Client: The target is a putative glutathione-dependent formaldehyde-activating enzyme from Actinomycetes: MSTTDTPSSSSPSLSASPRTRTRTGHCLCGSISYRFDAEPVATVVCHCGHCQRHTGSAFSVNVLVPRHSLHVEGTPKTVQTTGVENGNLRDRQFCGDCGTPIFTVLHEQPDLVIVKAGTLDDRTGIEPSAEVWRRRAQDWIAPAAHRPLFEGDLT

The starting nanobody is: QVQLQESGGGLVQAGGSLRLSCTTSGFTPGLFLESWFRQAPGEEREFVGAIYVLSGVTYYADSVKGRFTISRDNAKNTFYLQMNSLKTEDTAVYYCAASYFGAPLGFKTESANYWGQGTQVTVSS

Predicted starting complex, target first:
């Protein structure tokens, strides 16, 4: 039962819009699957070395979602890393059966979790709004126009 | 020097509306969460709502959901609190706040890196 209908001059209660959708995803083998209903609070390209190693790619596309909105079936394995300059602990999660990188748990922001965009069932409409650790980007990757570039983390 | 400054406070009758603005001067790149808090006399400062700078996604305290709306104007480095259907219980000094990504969860006072000076909102019956 909704009691949140104080309208603005635009559209009241837009959070319940029919265009909002549940997003789902899974690892390569399907042993781990997930869903979330909340809109991502950010989507960023991360060029840091840990993201490159974890994904086996030139960068990671990290979809930040509220942790309480994420529901997971299966149990990923975890490797914890420590940021060399900032000391931030990250739990990098992957499927123990197929190796797919899936999540990163952020100790410095425990109410958010990173979902690796490549594991989403529908990857349309996921567009990065910023790039982080740009100073670590591979030379052949030009920055996209019109999005904030951070030489280091989101700080 | 980075400063946040609120404007738009004042006296309003119950059932009325008011819009607060928070403008950043000396803007620092990398702000991640912008929020509003309020403090009634004799009470602790409490969370009202927040907006994530990169996505525009908003969150609100249960006491204001459906009545208050937060929005942001990137070109003006300004974010807003639109307050509708005001109640006498909304009377408070309203503070804007901002934090970097690495700060603790921004829904608590200790999460903010920067604070405004506050603006009085008084809702009369």
């Amino acid at each position: 039962m909704s009691t949140t209908d104080t309208p603005s001059s635009s559209s009241p209660s837009l959070s319940a819009s029919p265009r909002t959708r549940t997003r789902t995803g899974h690892c390569l083998c399907g042993s781990i699957s997930y869903r979330f209903d909340a809109e991502p609070v950010a989507t960023v390209v991360c060029h840091c070395g840990h993201c490159q190693r974890h994904t086996g790619s030139a960068f990671s596309v990290n979809v930040l979602v509220p942790r309480h909105s994420l529901h997971v079936e299966g149990t990923p394995k975890t490797v914890q890393t420590t940021g060399v300059e900032n000391g931030n602990l990250r739990d990098r999660q992957f499927c123990g059966d197929c190796g797919t990188p899936i999540f990163t748990v952020l100790h410095e922001q425990p109410d958010l979790v990173i979902v690796k965009a490549g594991t989403l069932d529908d990857r349309t409409g996921i567009e990065p709004s910023a790039e982080v650790w740009r100073r670590r980007a591979q030379d052949w990757i030009a920055p996209a126009a019109h999005r904030p570039l951070f030489e280091g983390d989101l700080t | 020097q980075v400063q946040l400054q609120e404007s738009g406070g004042g006296l309003v009758q119950a059932g009325g509306s008011l819009r607060l603005s928070c403008t950043t001067s000396g803007f620092t790149p990398g702000l991640f969460l912008e929020s509003w808090f309020r403090q009634a006399p004799g009470e602790e400062r409490e969370f009202v709502g927040a907006i994530y700078v990169l996505s525009g996604v908003t969150y609100y305290a249960d006491s204001v959901k459906g009545r208050f709306t937060i929005s942001r104007d990137n070109a003006k480095n300004t974010f807003y609190l639109q307050m509708n259907s005001l109640k006498t219980e909304d009377t408070a000094v309203y503070y804007c706040a901002a934090s970097y990504f690495g700060a603790p969860l921004g829904f608590k006072t200790e999460s903010a890196n920067y604070w405004g000076q506050g603006t009085q909102v008084t809702v009369s019956s």

Consultant: Every structure and binding outcome here is a computer prediction rather than a measurement.

Client: The first trial is Y to V at position 52, numbering each chain sequentially. In CDR2, Y52 rests against the target's V41. What is the consequence for binding?

Consultant: Reduced binding is predicted. The variant cannot be placed reliably on the target, perhaps because valine is too short to stand in for the ring.

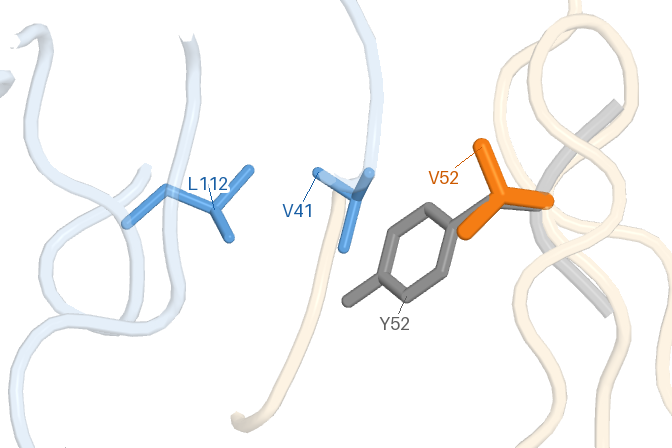
Y to V at position 52, overlaid on the earlier pose, with the old side chain gray, the new one orange and target V41 and L112 blue. Here and below, any dashes link polar atoms that lie close in one sampled model; the text follows the consensus of the predictions, so the two can differ.

Client: In CDR3, the backbone of A103 hydrogen-bonds to the target's Q109. Might A to F at position 103 bind more poorly?

Consultant: Yes, poorer binding is expected. No dependable pose emerges, and a bulky ring may crowd a backbone that lies so close to the target.

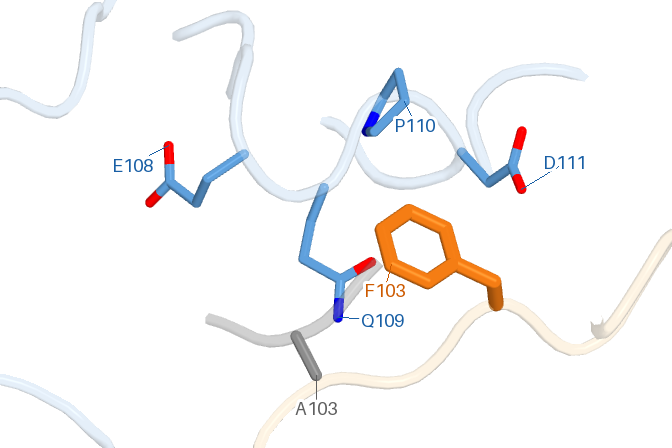
A to F at position 103, overlaid on the earlier pose beside target E108, Q109, P110 and D111.

Client: F101 in CDR3 touches the target's L64, E108, Q109, L112 and L154, with a backbone hydrogen bond to Q109. Is the variant with F to Y at position 101 going to bind worse?

Consultant: Yes, worse, by prediction, and its placement is uncertain. The added hydroxyl is probably costly to bury among leucines.

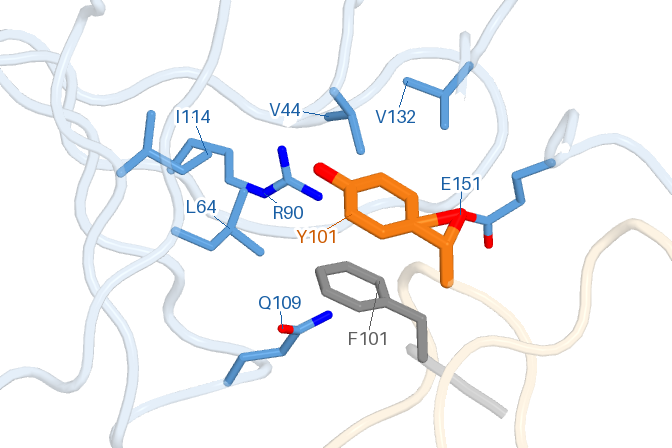
F to Y at position 101, with target residues including V44, L64 and Q109.

Client: S55 in CDR2 touches the target's V41 and hydrogen-bonds to its backbone. Would S to E at position 55 be a step backward?

Consultant: Yes, modelled binding worsens, with no convincing pose. Glutamate is longer and charged, and its side chain cannot donate a hydrogen bond as serine's can, any of which could matter.

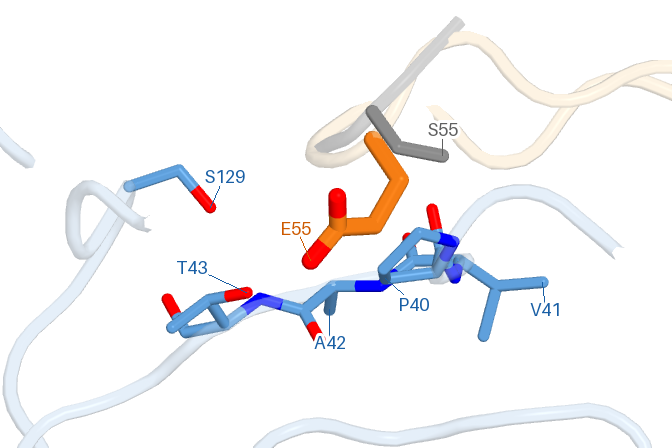
S to E at position 55, overlaid on the earlier pose near target P40, V41 and A42.

Client: F32 in CDR1 lies against the target's L112 and L154. Is F to M at position 32 expected to enhance or reduce affinity?

Consultant: It is expected to reduce it. The binding geometry is unresolved, but flexible methionine may cover those leucines less well than a rigid ring.

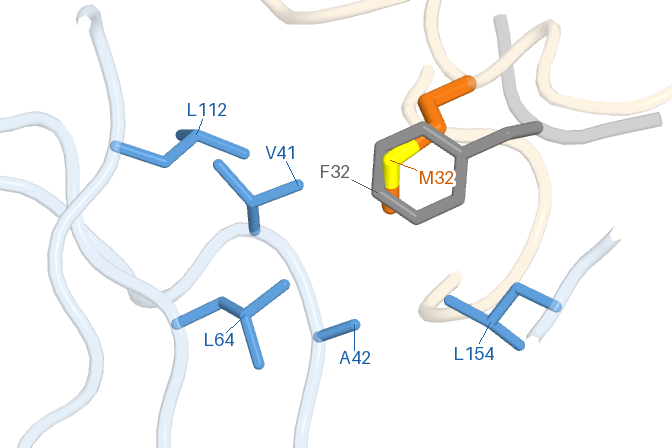
F to M at position 32, with target residues including L64, L112 and L154.

Client: F to V at position 32 replaces the same leucine-facing ring. How would you summarise its effect?

Consultant: Reduced predicted binding, again without a trustworthy pose. Both replacements are hydrophobic, which suggests that this position also needs size or flatness.

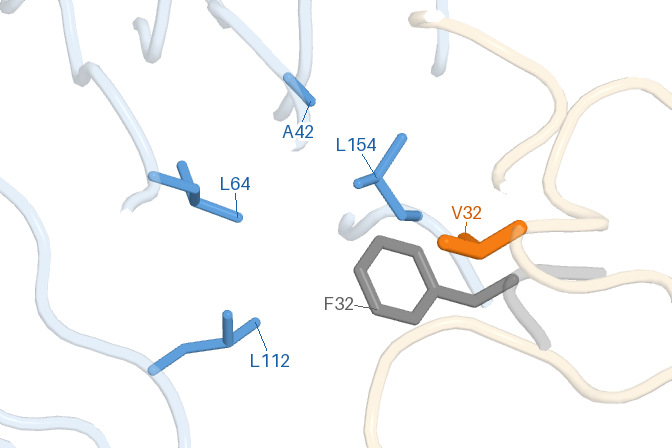
F to V at position 32, with target A42, L64, L112 and L154.

Client: Back at the CDR3 ring among the target's leucines, might F to H at position 101 bind more poorly?

Consultant: Yes, poorer binding is expected. Where the variant sits is unclear; histidine keeps a ring, but probably one too small and polar for this patch.

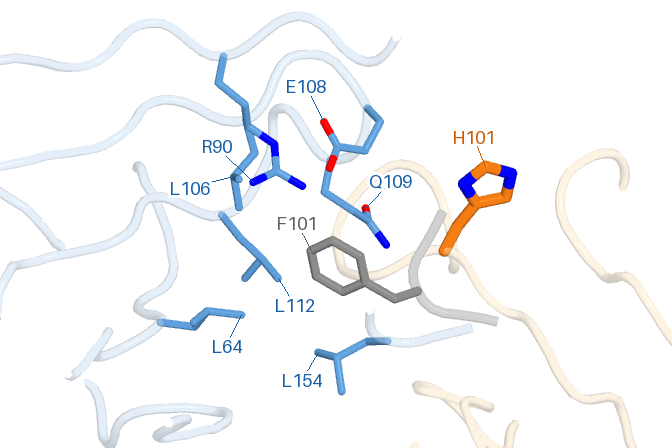
F to H at position 101, overlaid on the earlier pose among target L64, Q109, L112 and L154.

Client: L105 in CDR3 leans on the target's D111. With L to R at position 105, is the nanobody going to bind worse?

Consultant: Yes, it is predicted to, and no clear pose forms. A salt bridge to the aspartate looks plausible on paper, but leucine's nonpolar packing may be worth more.

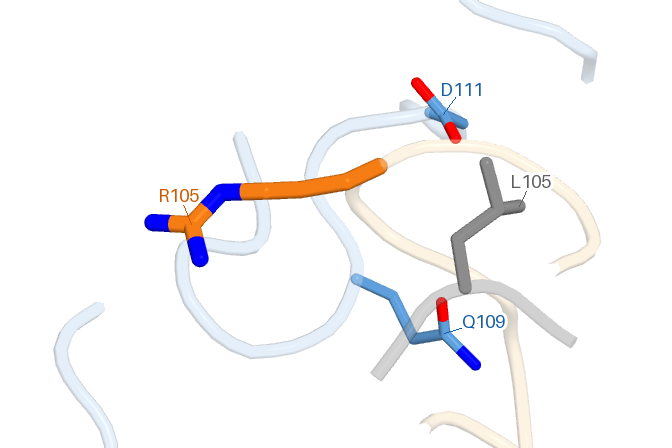
L to R at position 105, overlaid on the earlier pose beside target Q109 and D111.

Client: Would Y to N at position 52, replacing the ring that meets the target's V41, be a step backward?

Consultant: Yes, computed binding worsens. The complex is poorly defined, and a small polar amide is probably a poor partner for valine.

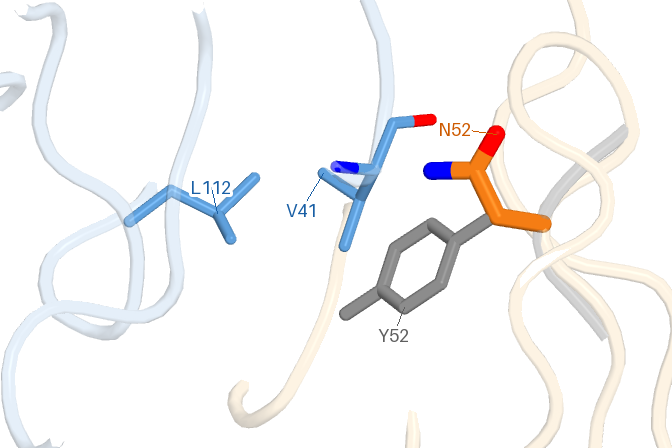
Y to N at position 52, overlaid on the earlier pose near target V41 and L112.

Client: The binder's S55 sits against the target's V41 and bonds to its backbone. Is S to W at position 55 expected to enhance or reduce affinity?

Consultant: It is expected to reduce it, and the variant finds no settled position. Like glutamate, tryptophan may be too large to fit so near the target's backbone. The working design remains the starting sequence.

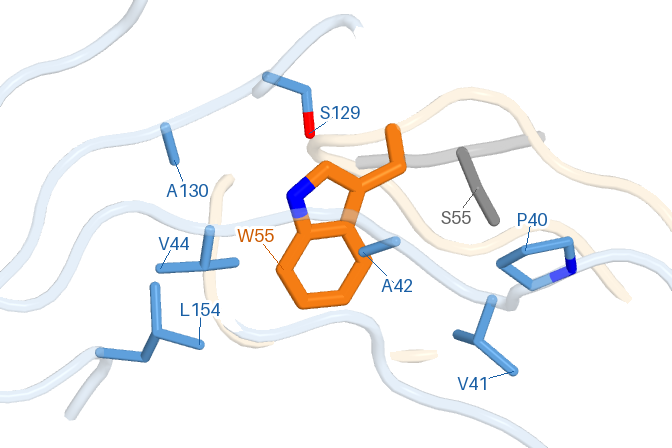
S to W at position 55, with target residues including P40, V41 and A42.

Client: P29 in CDR1 only grazes the target's T155. What follows from P to R at position 29?

Consultant: Enhanced binding is predicted, and the mutation enters the working design. The pose shifts, and R29 hydrogen-bonds to the backbone of the target's L149. The gain may owe less to that bond than to freeing the loop from proline.

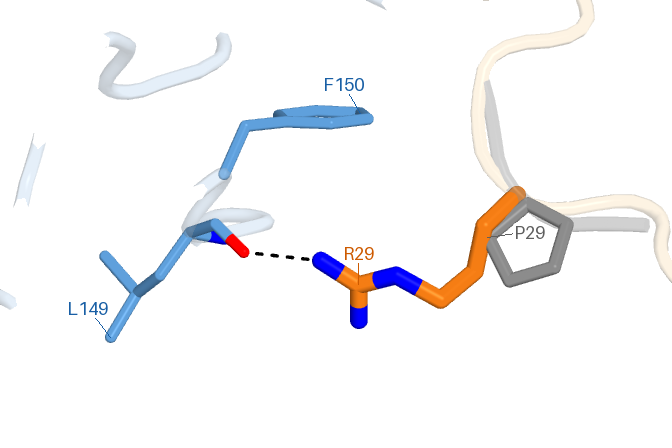
P to R at position 29, with target L149 and F150.

Client: With R29 in place, might Y to F at position 52, where tyrosine contacts the target's V41, bind more poorly?

Consultant: No, it is predicted to bind better, so F52 joins the working design. It still meets V41, so the contacts alone do not explain the gain. Shedding the hydroxyl while keeping the ring plausibly suits this nonpolar surface.

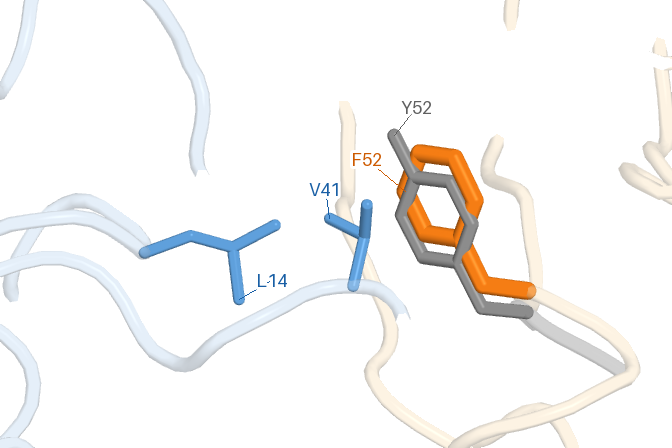
Y to F at position 52, with target L14 and V41.

Client: Is the variant with F to I at position 52, exchanging that ring on the target's V41 for a branched chain, going to bind worse?

Consultant: Yes, worse in the predictions, so F52 stays. I52 still reaches V41, but its neighbours rearrange. The binder's F32 trades target L112 for V41, while its L54 trades target A42 for F150 and loses a backbone hydrogen bond to S129. The ring may therefore help position the surrounding contacts.

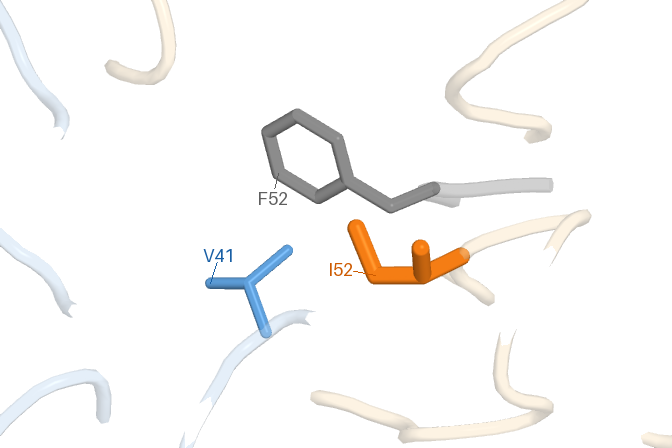
F to I at position 52, with target V41.

Client: The binder's R29 hydrogen-bonds to the target's L149 backbone. Would R to T at position 29 be a step backward?

Consultant: No, predicted binding more or less stands still, and the working design keeps R29. T29 rests against the target's F150 instead. That two such different residues serve alike suggests that losing proline is what counts.

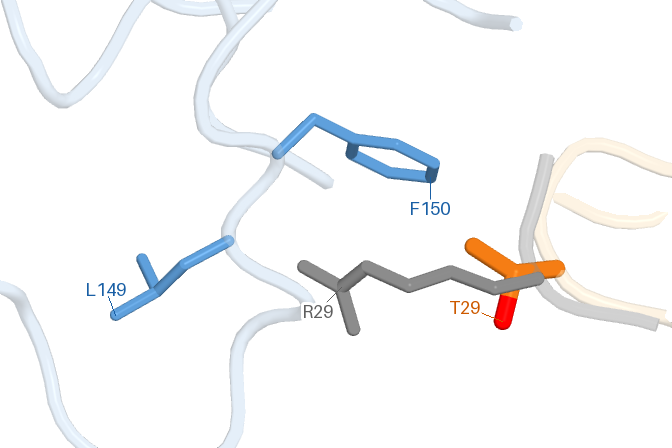
R to T at position 29, with target L149 and F150.

Client: F101 now touches the target's L64, Q109, L112 and L154, keeping its backbone bond to Q109. Is F to W at position 101 expected to enhance or reduce affinity?

Consultant: It is expected to reduce it. W101 additionally reaches the target's L106 and T155 but loses the hydrogen bond, and the binder's S55 stops packing against target V41. The larger ring probably nudges the loops out of place.

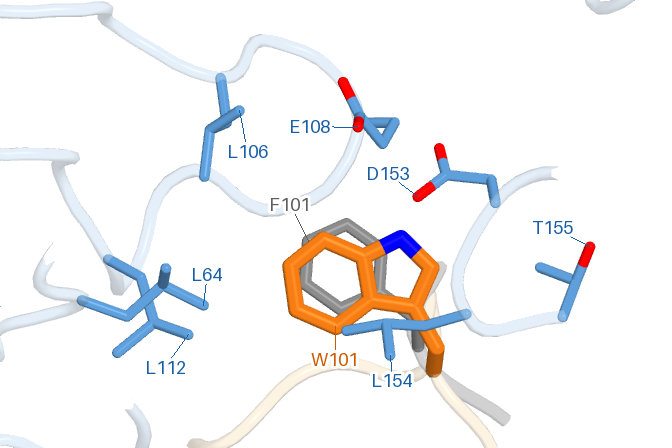
F to W at position 101, with target residues including L64, L106, L112, L154 and T155.

Client: G106 in CDR3 just brushes the target's D111. What is the consequence of G to S at position 106?

Consultant: Enhanced binding is predicted, and the working design takes the mutation. S106 makes no lasting contact with the target, so contacts offer no explanation. Replacing flexible glycine might steady the loop.

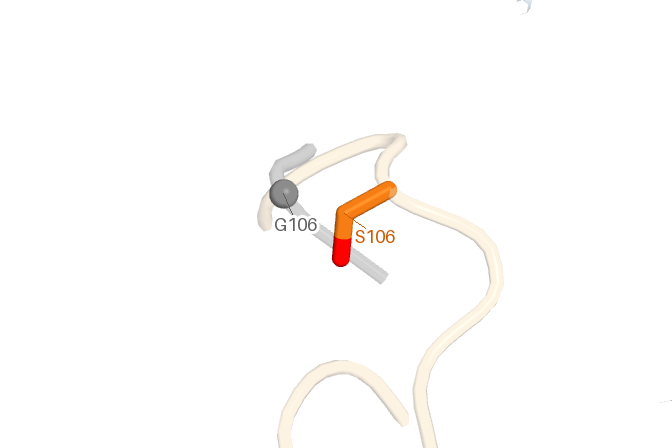
G to S at position 106, with no target residue near enough to draw.

Client: F101 contacts the target's L64, E108, Q109, L112 and L154, and its backbone bonds to Q109. Might F to S at position 101 bind more poorly?

Consultant: Yes, far poorer binding is expected, with no credible pose. Small, polar serine presumably leaves the leucine patch uncovered.

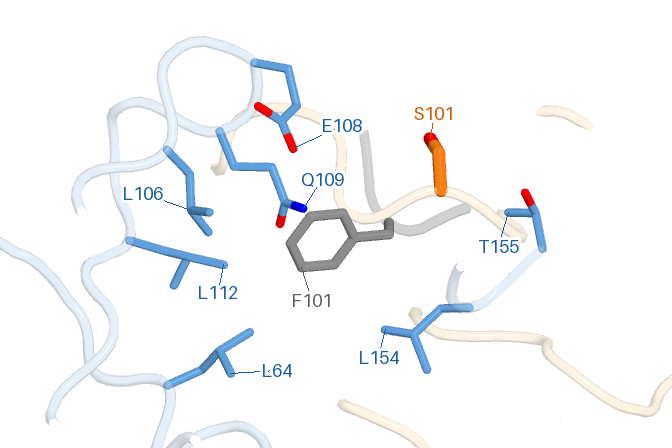
F to S at position 101, with target residues including L64, Q109, L112 and L154.

Client: Which design is best overall?

Consultant: The one carrying P to R at position 29, Y to F at position 52 and G to S at position 106. Its interface is confidently modelled, and it is predicted to bind far better than the start: QVQLQESGGGLVQAGGSLRLSCTTSGFTRGLFLESWFRQAPGEEREFVGAIFVLSGVTYYADSVKGRFTISRDNAKNTFYLQMNSLKTEDTAVYYCAASYFGAPLSFKTESANYWGQGTQVTVSS

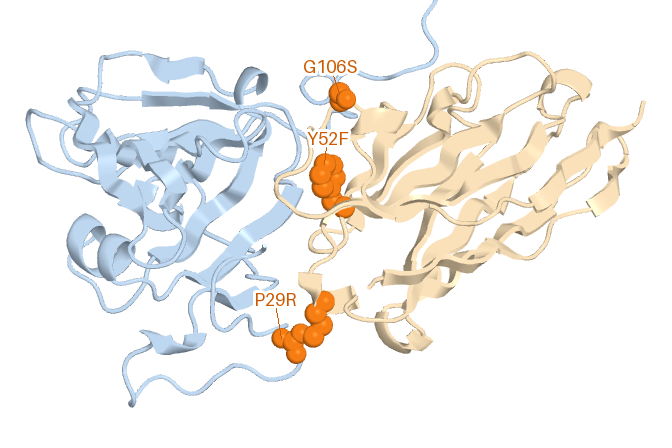
The whole final complex, with the target pale blue, the binder pale orange and side chains that differ from the start as orange spheres.

Client: What does this target want from a binder?

Consultant: The predictions favor phenylalanines on its nonpolar surface: F101 among target L64, L112 and L154, F52 on target L14 and V41, and F32 on target L112. They favor small residues at close hydrogen bonds, S55 to the target's V41 backbone and A103 to its Q109, along with leucine at 105 beside its D111. Arginine or threonine suits position 29, and serine is preferred to glycine at 106.

In the final model, the binder's F47, Y59 and F107 also cover the target loop around P12, and its L54 meets target A42, A130 and L154, though no trial tests those positions.

The predictions argue against proline at 29, charge or bulk at 55, a large ring at 103, arginine at 105, and giving up the ring at 32 or 52. At 101, they disfavor every replacement tried, whether larger, smaller or more polar.